Changing a minibinder against the helicase domain of PriA

The binder covered a mixed surface on the helicase ATP-binding domain of PriA, a replication restart protein from Bacillus subtilis. Aromatic rings and prolines there lay among the basic side chains of several helices and loops. All structures and binding effects here were model predictions, and experiments might show otherwise.

Target: TLDSDEHKVFLLHGVTGSGKTEIYLQSIEKVLAKGKEAIVLVPEISLTPQMVNRFKGRFGSQVAVMHSGLSTGEKYDEWRKIHRKEVRLVVGARSAIFAPFENLGMIIIDEEHESSYKQEEMPRYHAKEVAIKRAEHHSCPVVLGSATPTLESYARAQKGVYELLSL

Starting binder: QSEEIRELIKQIRELFNIASEVIERIRKKSDSPSSRELVEIAKIFKELYKRTLEIDPDDLERLKRSKKNFSEILNLIKAVQ

The two are predicted to dock like this:
């Protein structure tokens, strides 16, 4: 279901422990098997060693990690790995949405309700909006995961703009 | 072949100029966390693609991919400001 080659937005509704992360991992496995690449956004506060280890344990050296604690030089090094095709998956906070992947097959935003994805000061942007624009360009799906989806996201799912998937 | 490579290099160099203009525009508008984040991103990508030209300037397919990808990233940054 999540392995479409079309631009489509999925709202994955599931409580903590419902298996959302495993669904992300399985979906990413299929994307990588097609020779494509993936971006996983998590809120900065949720980007823990345990979360990172879930992805690195599954995908090994194919994972770049991006967070605000990296220096500019460290961020350059991670972006260079992506540009050189040394990694095919990035897990990171808001700015990871700009990762220079050439052939995106999926963009996942975990905890899509989280306010840190939106910047209130100019220039204002929301990682979800950038992700949707980027996925359209690459003809790939966007998966929005949440235990507590926003009212906006539920309304869009009810209108058929997003496809709702309940766990 | 060599003319196509020269044109691609010229186009990528034009993207460097665009990146510099985008950085300057963002800095003039504000000095917010979002502005600093976007400036940092633009600077990193400018350097990344500059280094790409230095390493292998004769690889036609690499130049095509670099132009496409750099252009996409700059367009995304421009769209959010």
């Amino acid at each position: 279901t999540l392995d479409s080659d079309e631009h489509k937005v999925f709202l994955l509704h599931g409580v903590t422990g419902s298996g959302k992360t495993e669904i992300y991992l399985q979906s990413i496995e299929k994307v990588l098997a097609k020779g494509k690449e993936a971006i996983v956004l998590v809120p900065e506060i949720s980007l823990t060693p345990q979360m990172v280890n879930r992805f690195k344990g599954r995908f090994g050296s194919q994972v770049a990690v991006m967070h605000s604690g990296l220096s500019t030089g460290e961020k350059y090094d991670e972006w260079r790995k992506i540009h050189r095709k040394e990694v095919r998956l990035v897990v990171g906070a808001r700015s990871a949405i700009f990762a220079p992947f050439e052939n995106l097959g999926m963009i996942i935003i975990d905890e899509e309700h989280e306010s840190s994805y939106k910047q209130e000061e100019m220039p204002r942007y929301h990682a979800k909006e950038v992700a949707i624009k980027r996925a359209e360009h690459h003809s790939c799906p966007v998966v929005l995961g949440s235990a507590t989806p926003t009212l906006e996201s539920y309304a869009r799912a009810q209108k058929g703009v997003y496809e709702l998937l309940s766990l | 072949q060599s003319e196509e490579i020269r044109e691609l290099i010229k186009q990528i160099r034009e993207l460097f100029n665009i990146a510099s203009e985008v950085i300057e525009r963002i800095r003039k508008k504000s000095d917010s966390p979002s502005s600093r984040e976007l400036v940092e991103i633009a600077k990193i990508f400018k350097e990344l693609y500059k280094r790409t030209l230095e390493i292998d300037p004769d690889d036609l397919e690499r130049l095509k991919r670099s132009k496409k990808n750099f252009s996409e990233i700059l367009n995304l940054i421009k769209a959010v400001q």

The 81-residue binder used mainly its second and third helices. Each mutant was made from the incumbent, the best design so far, and compared with it. Changes always refer to the binder, and the residues they touched belong to the target.

1. E47L and I73A changed a helix 2 glutamate lying against Y76 and a helix 3 isoleucine resting on F98. When they were introduced, predicted binding declined sharply. L47 still met Y76, but A73 made no stable contact, probably being too short to cover the ring.

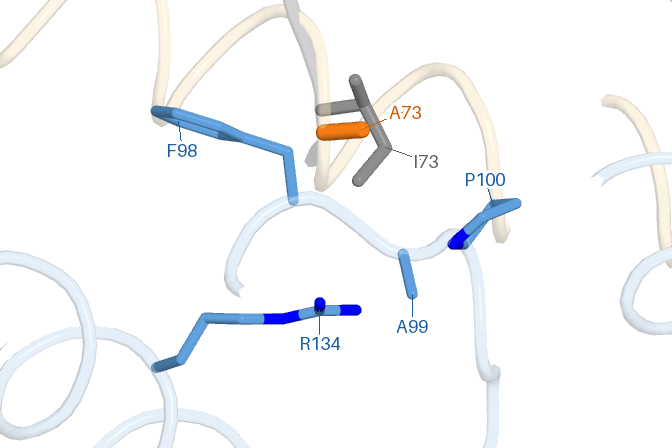
I73A near target F98 and P100, with the old side chain gray, the new one orange and target residues blue. In every panel, a dashed line is a polar contact in that particular model; only those that persist from model to model count as bonds in the text.

2. I41V, K43E, F45A and E47A came together. I41 had touched F98, F45 had touched W79, F98 and P100, and E47 had met Y76; K43 had no steady partner. Following these changes, predicted binding was greatly reduced. The model could not place the mutant reliably, so contacts offered no explanation.

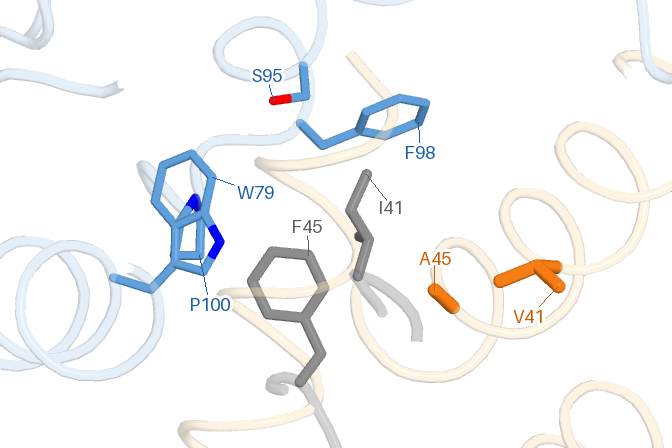
I41V and F45A overlaid on the earlier pose, near target W79 and F98.

3. E37Y replaced a helix 2 glutamate that formed a salt bridge with R94, touched S95 and hydrogen-bonded to Y125. N69L, in helix 3, replaced an asparagine that bonded to the P100 backbone and touched E102. Next to the incumbent, this mutant was predicted to bind worse. It sat differently, with Y37 bonded to the F98 backbone and L69 on that residue. The lost polar links may have helped fix the original orientation.

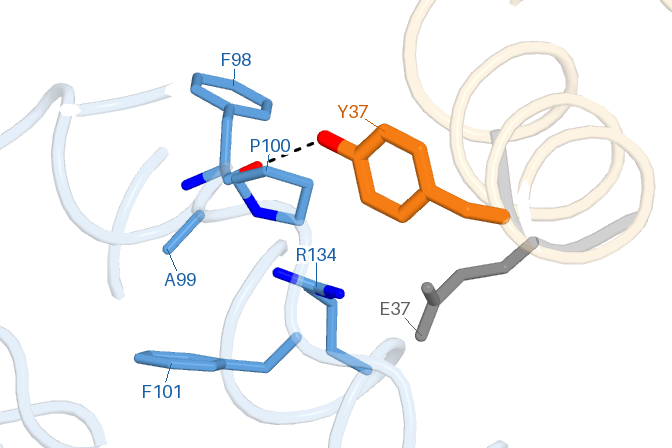
E37Y near target F98, A99 and P100, with the old binder overlaid on the new pose.

4. E37N altered the same partner of R94, and Q81M changed the terminal residue, which grazed P123. The mutant was predicted to associate far less readily. M81 still grazed P123, while N37 only brushed S95. A shorter, neutral side chain presumably could not replace glutamate's links to R94 and Y125.

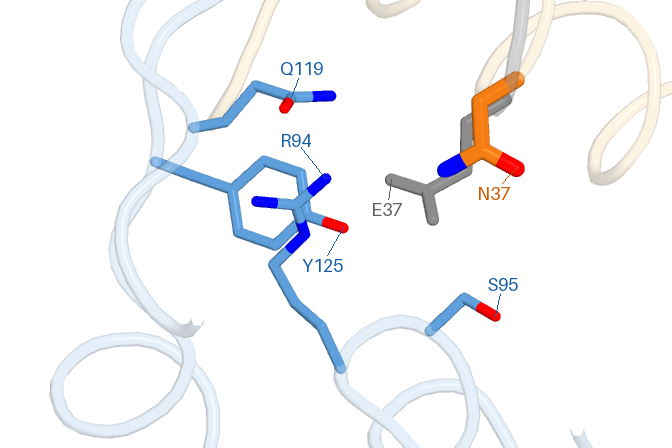
E37N near target R94, S95 and Y125.

5. E40S, L48I, R51H and E72I spanned both helices. E40 had engaged T72 and K75; L48 had lain against Y76, R80 and H83; R51 had grazed Y76; and E72 had engaged R134, H137 and H138. With these introduced, predicted binding declined. S40 still bonded to T72, I48 traded R80 for W79, H51 met R80 and I72 kept only H137. Losing the salt bridges to K75 and R134 was a plausible cause.

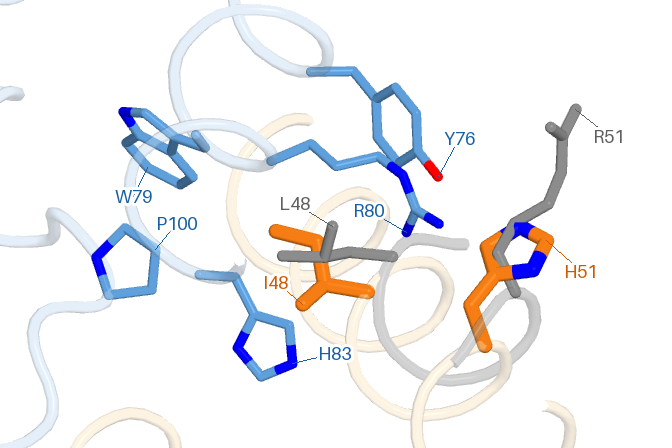
L48I and R51H near target Y76, W79, R80 and H83.

6. S32K changed a loop serine that touched E121 and bonded to the M122 backbone, while I41M, F45L and I73V changed three residues contacting F98. Afterwards, predicted binding was much reduced. No trustworthy pose emerged. The three replacements stayed hydrophobic, so shape may have mattered, though the new loop lysine could also have been responsible.

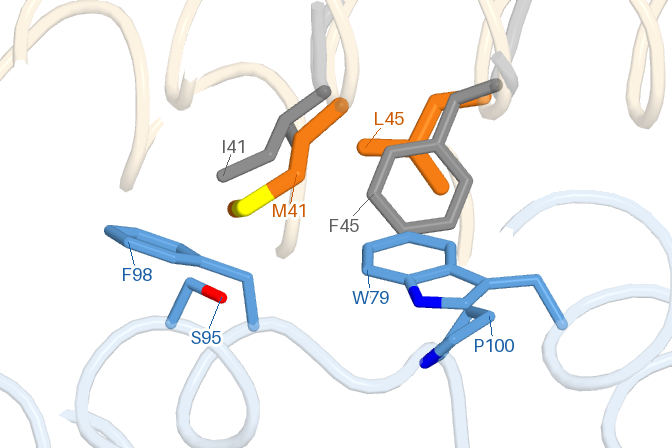
I41M and F45L near target W79, F98 and P100.

7. I44R, R51F and V80M replaced residues that lay against T72 and Y76, grazed Y76, and touched Y125, respectively. Next to the incumbent, the mutant was predicted to bind about equally well, and it was not kept. R44 reached W79, F51 met R84 and M80 added F98. The extra packing may have been offset by placing positive R44 beside K75.

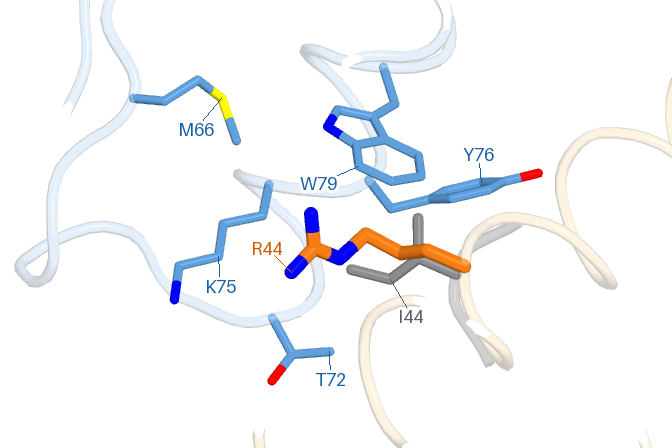
I44R near target K75, Y76 and W79.

8. E47Q, N69I and V80H changed the neighbors of Y76, of P100 and E102, and of Y125. This mutant was predicted to associate more readily and became the incumbent. Q47 stayed on Y76, I69 kept its packing without the backbone hydrogen bond, and H80 extended to V130 and K133. Broader packing may have helped, but no single change could be credited.

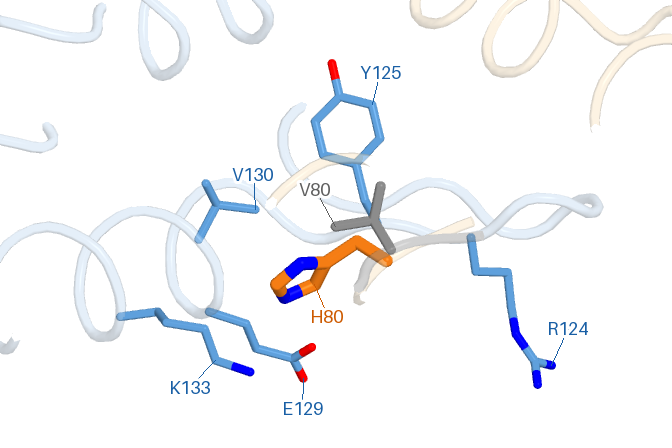
V80H near target Y125, V130 and K133.

9. I55T, I69L and I73D replaced isoleucines that grazed R80, lay against P100 and E102, and rested on F98. When they were introduced, predicted binding fell steeply. T55 still grazed R80, L69 lost P100, and D73 hardly reached F98. A short, charged side chain probably suited this nonpolar patch poorly.

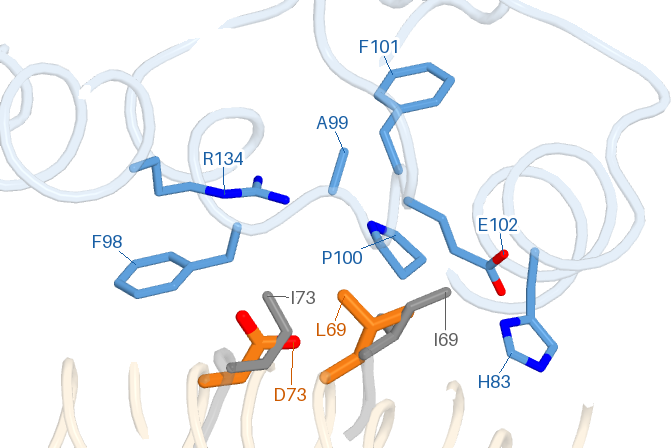
I69L and I73D near target F98, P100 and E102.

10. S35A changed a helix 2 serine touching P123, and I69T changed the neighbor of P100 and E102. Following these changes, predicted binding was enhanced, and both were carried forward. A35 stayed on P123, T69 kept only P100, and binder I41 gained W79. Alanine may have stabilized the helix while suiting the nonpolar proline ring, though its effect was not isolated.

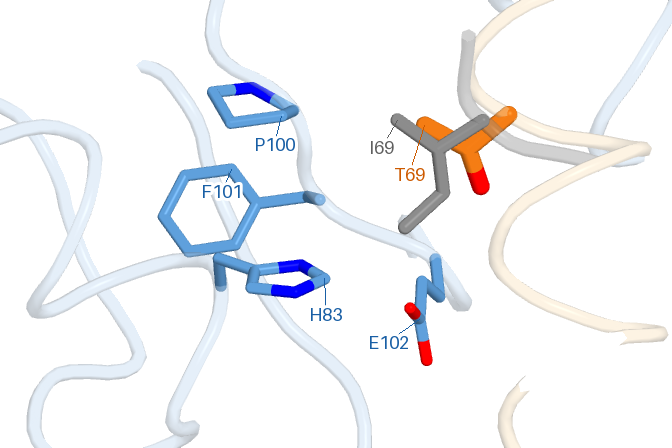
I69T near target P100 and E102.

11. I44L altered a residue now touching T72, K75, Y76 and W79, and R51E reversed a positive charge close to R80. Next to the incumbent, the mutant was predicted to bind far worse. Its placement was too uncertain to explain why, although the charge reversal looked favorable on paper.

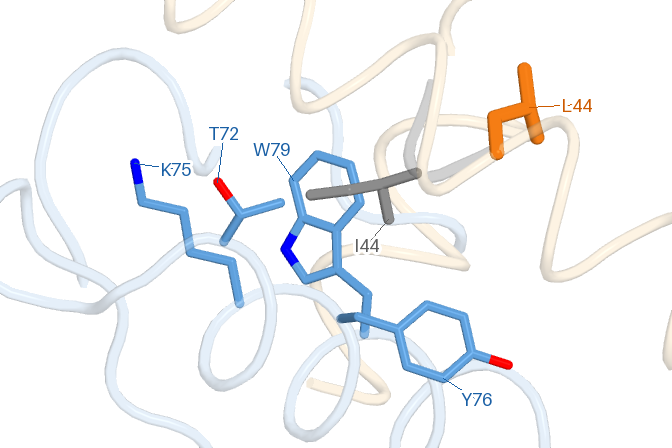
I44L overlaid on the earlier pose, near target T72, K75, Y76 and W79.

12. L48Q and I73T put polar groups in place of a leucine against Y76, R80 and H83 and the isoleucine on F98. The mutant was predicted to associate much less readily. Q48 touched W79 and bonded to its backbone, while T73 only skimmed F98. One hydrogen bond apparently did not repay the lost nonpolar packing.

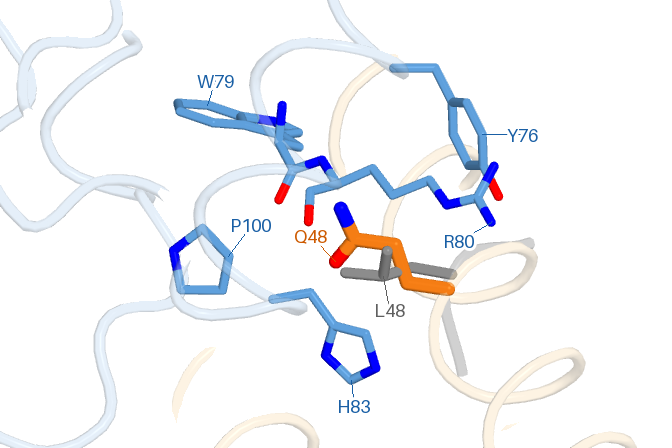
L48Q near target Y76, W79, R80 and H83.

13. L38I, Y49S and L76W came next. L38 had touched F98, P123 and Y125; Y49 had touched H83; and L76, in helix 3, had touched V130, K133 and R134. With these introduced, predicted binding dropped sharply. No reliable pose was found, so altered branching, a lost ring and added bulk all remained possible causes.

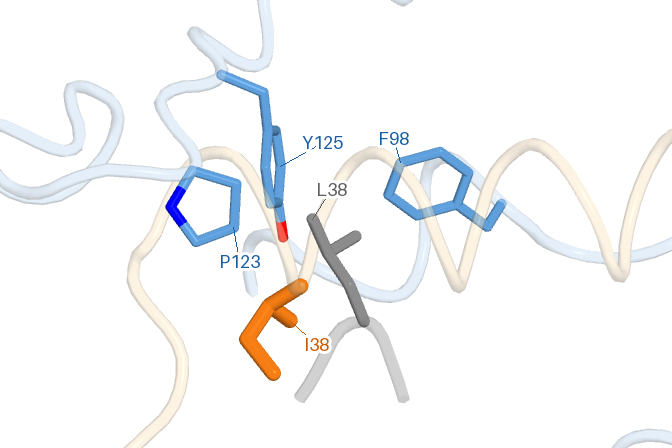
L38I overlaid on the earlier pose, near target F98, P123 and Y125.

14. P33A, L48F and I77A changed a proline grazing E121, the leucine against Y76, R80 and H83, and a helix 3 isoleucine on F98. Following this, predicted binding was greatly reduced. The complex could not be modelled with confidence; crowding at 48 or a gap at 77 could only be suspected.

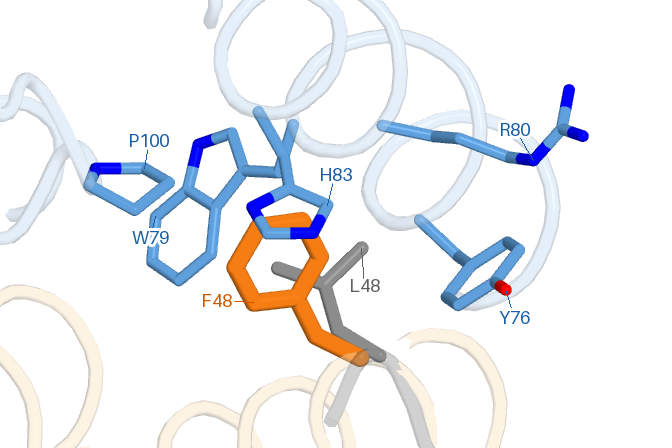
L48F overlaid on the earlier pose, near target Y76, W79 and H83.

15. I44L and R51E, at the positions beside Y76 and R80, returned with F45A and H80V. F45 had lain against W79, F98 and P100, and H80 against Y125. Next to the incumbent, this mutant was predicted to bind better, and all four changes were kept. E51 formed salt bridges with R80 and R84 and a hydrogen bond with Y76. L44 covered K75, Y76 and W79, A45 only brushed W79, and V80 retained Y125. The difference from mutant 11 lay in F45A, H80V or both. Removing the ring perhaps let helix 2 settle into a better fit, although F45A had also been part of mutant 2, so context evidently mattered.

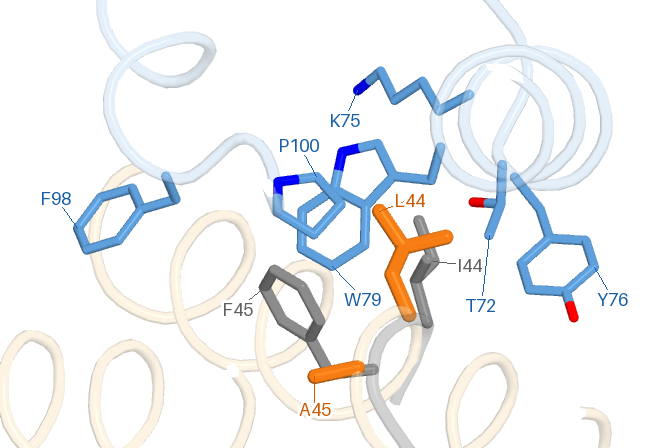
I44L and F45A near target Y76, W79, F98 and P100.

16. L38Q, E40S, L44Y and Q47E all lay in helix 2. L38 had touched F98, P123 and Y125; E40 had engaged T72 and K75; L44 had covered K75, Y76 and W79; and Q47 had met Y76. The mutant was predicted to associate far less readily. Y44 added T72 and E47 kept Y76, but Q38 lost Y125 and S40 had no lasting partner. The missing salt bridge and the polar amide beside F98 probably contributed.

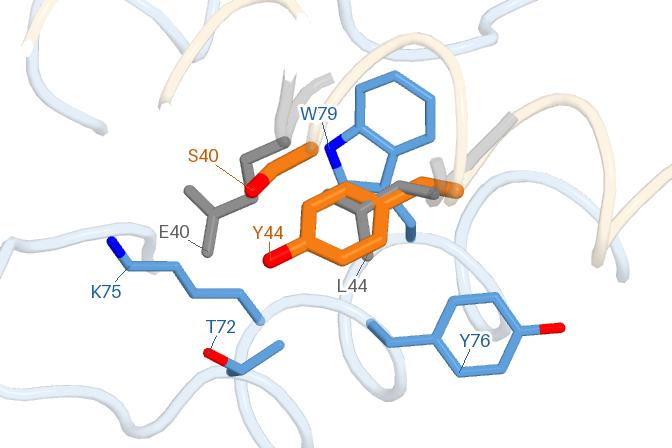
L44Y and E40S near target T72, K75, Y76 and W79.

Mutant 15 was the best design overall, with a confidently modelled interface and far better predicted binding than the start. It carried S35A, I44L, F45A, E47Q, R51E and N69T.

Final binder: QSEEIRELIKQIRELFNIASEVIERIRKKSDSPSARELVEIAKLAKQLYKETLEIDPDDLERLKRSKKTFSEILNLIKAVQ

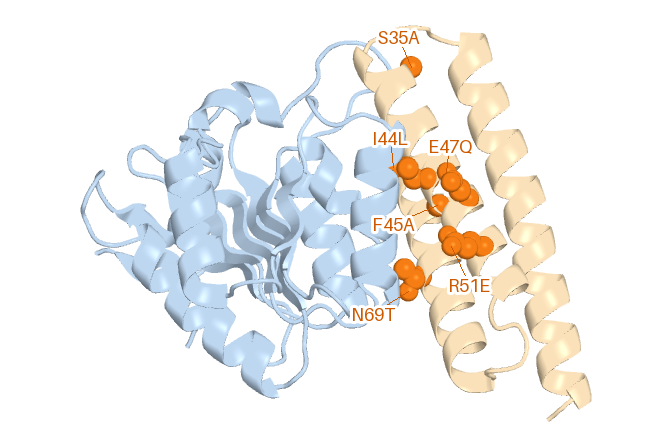
The final complex, with the target pale blue, the binder pale orange and side chains differing from the start as orange spheres.

Because changes always came in groups, the lessons for single positions remained inferences. The predictions favored aliphatic side chains on the target's rings: binder L38, I41, I73, L76 and I77 around W79, F98 and P100, and L44 and L48 along Y76 and W79. Every mutant that altered 38, 41, 48 or 73 fared worse, even with conservative replacements. Small residues suited 35 and 69, beside the target's prolines, and alanine suited 45 in the final combination.

Around this center, the predictions favored glutamates facing the target's positive charges: binder E37 to R94, E40 to K75, E72 to R134 and, in the right context, E51 to R80 and R84. Binder S30, S32 and S34 bonded to the backbone at M122 and P123. The changes to avoid were stripping the established salt bridges, putting short or polar side chains against F98, and assuming that any hydrophobic residue could stand in for another.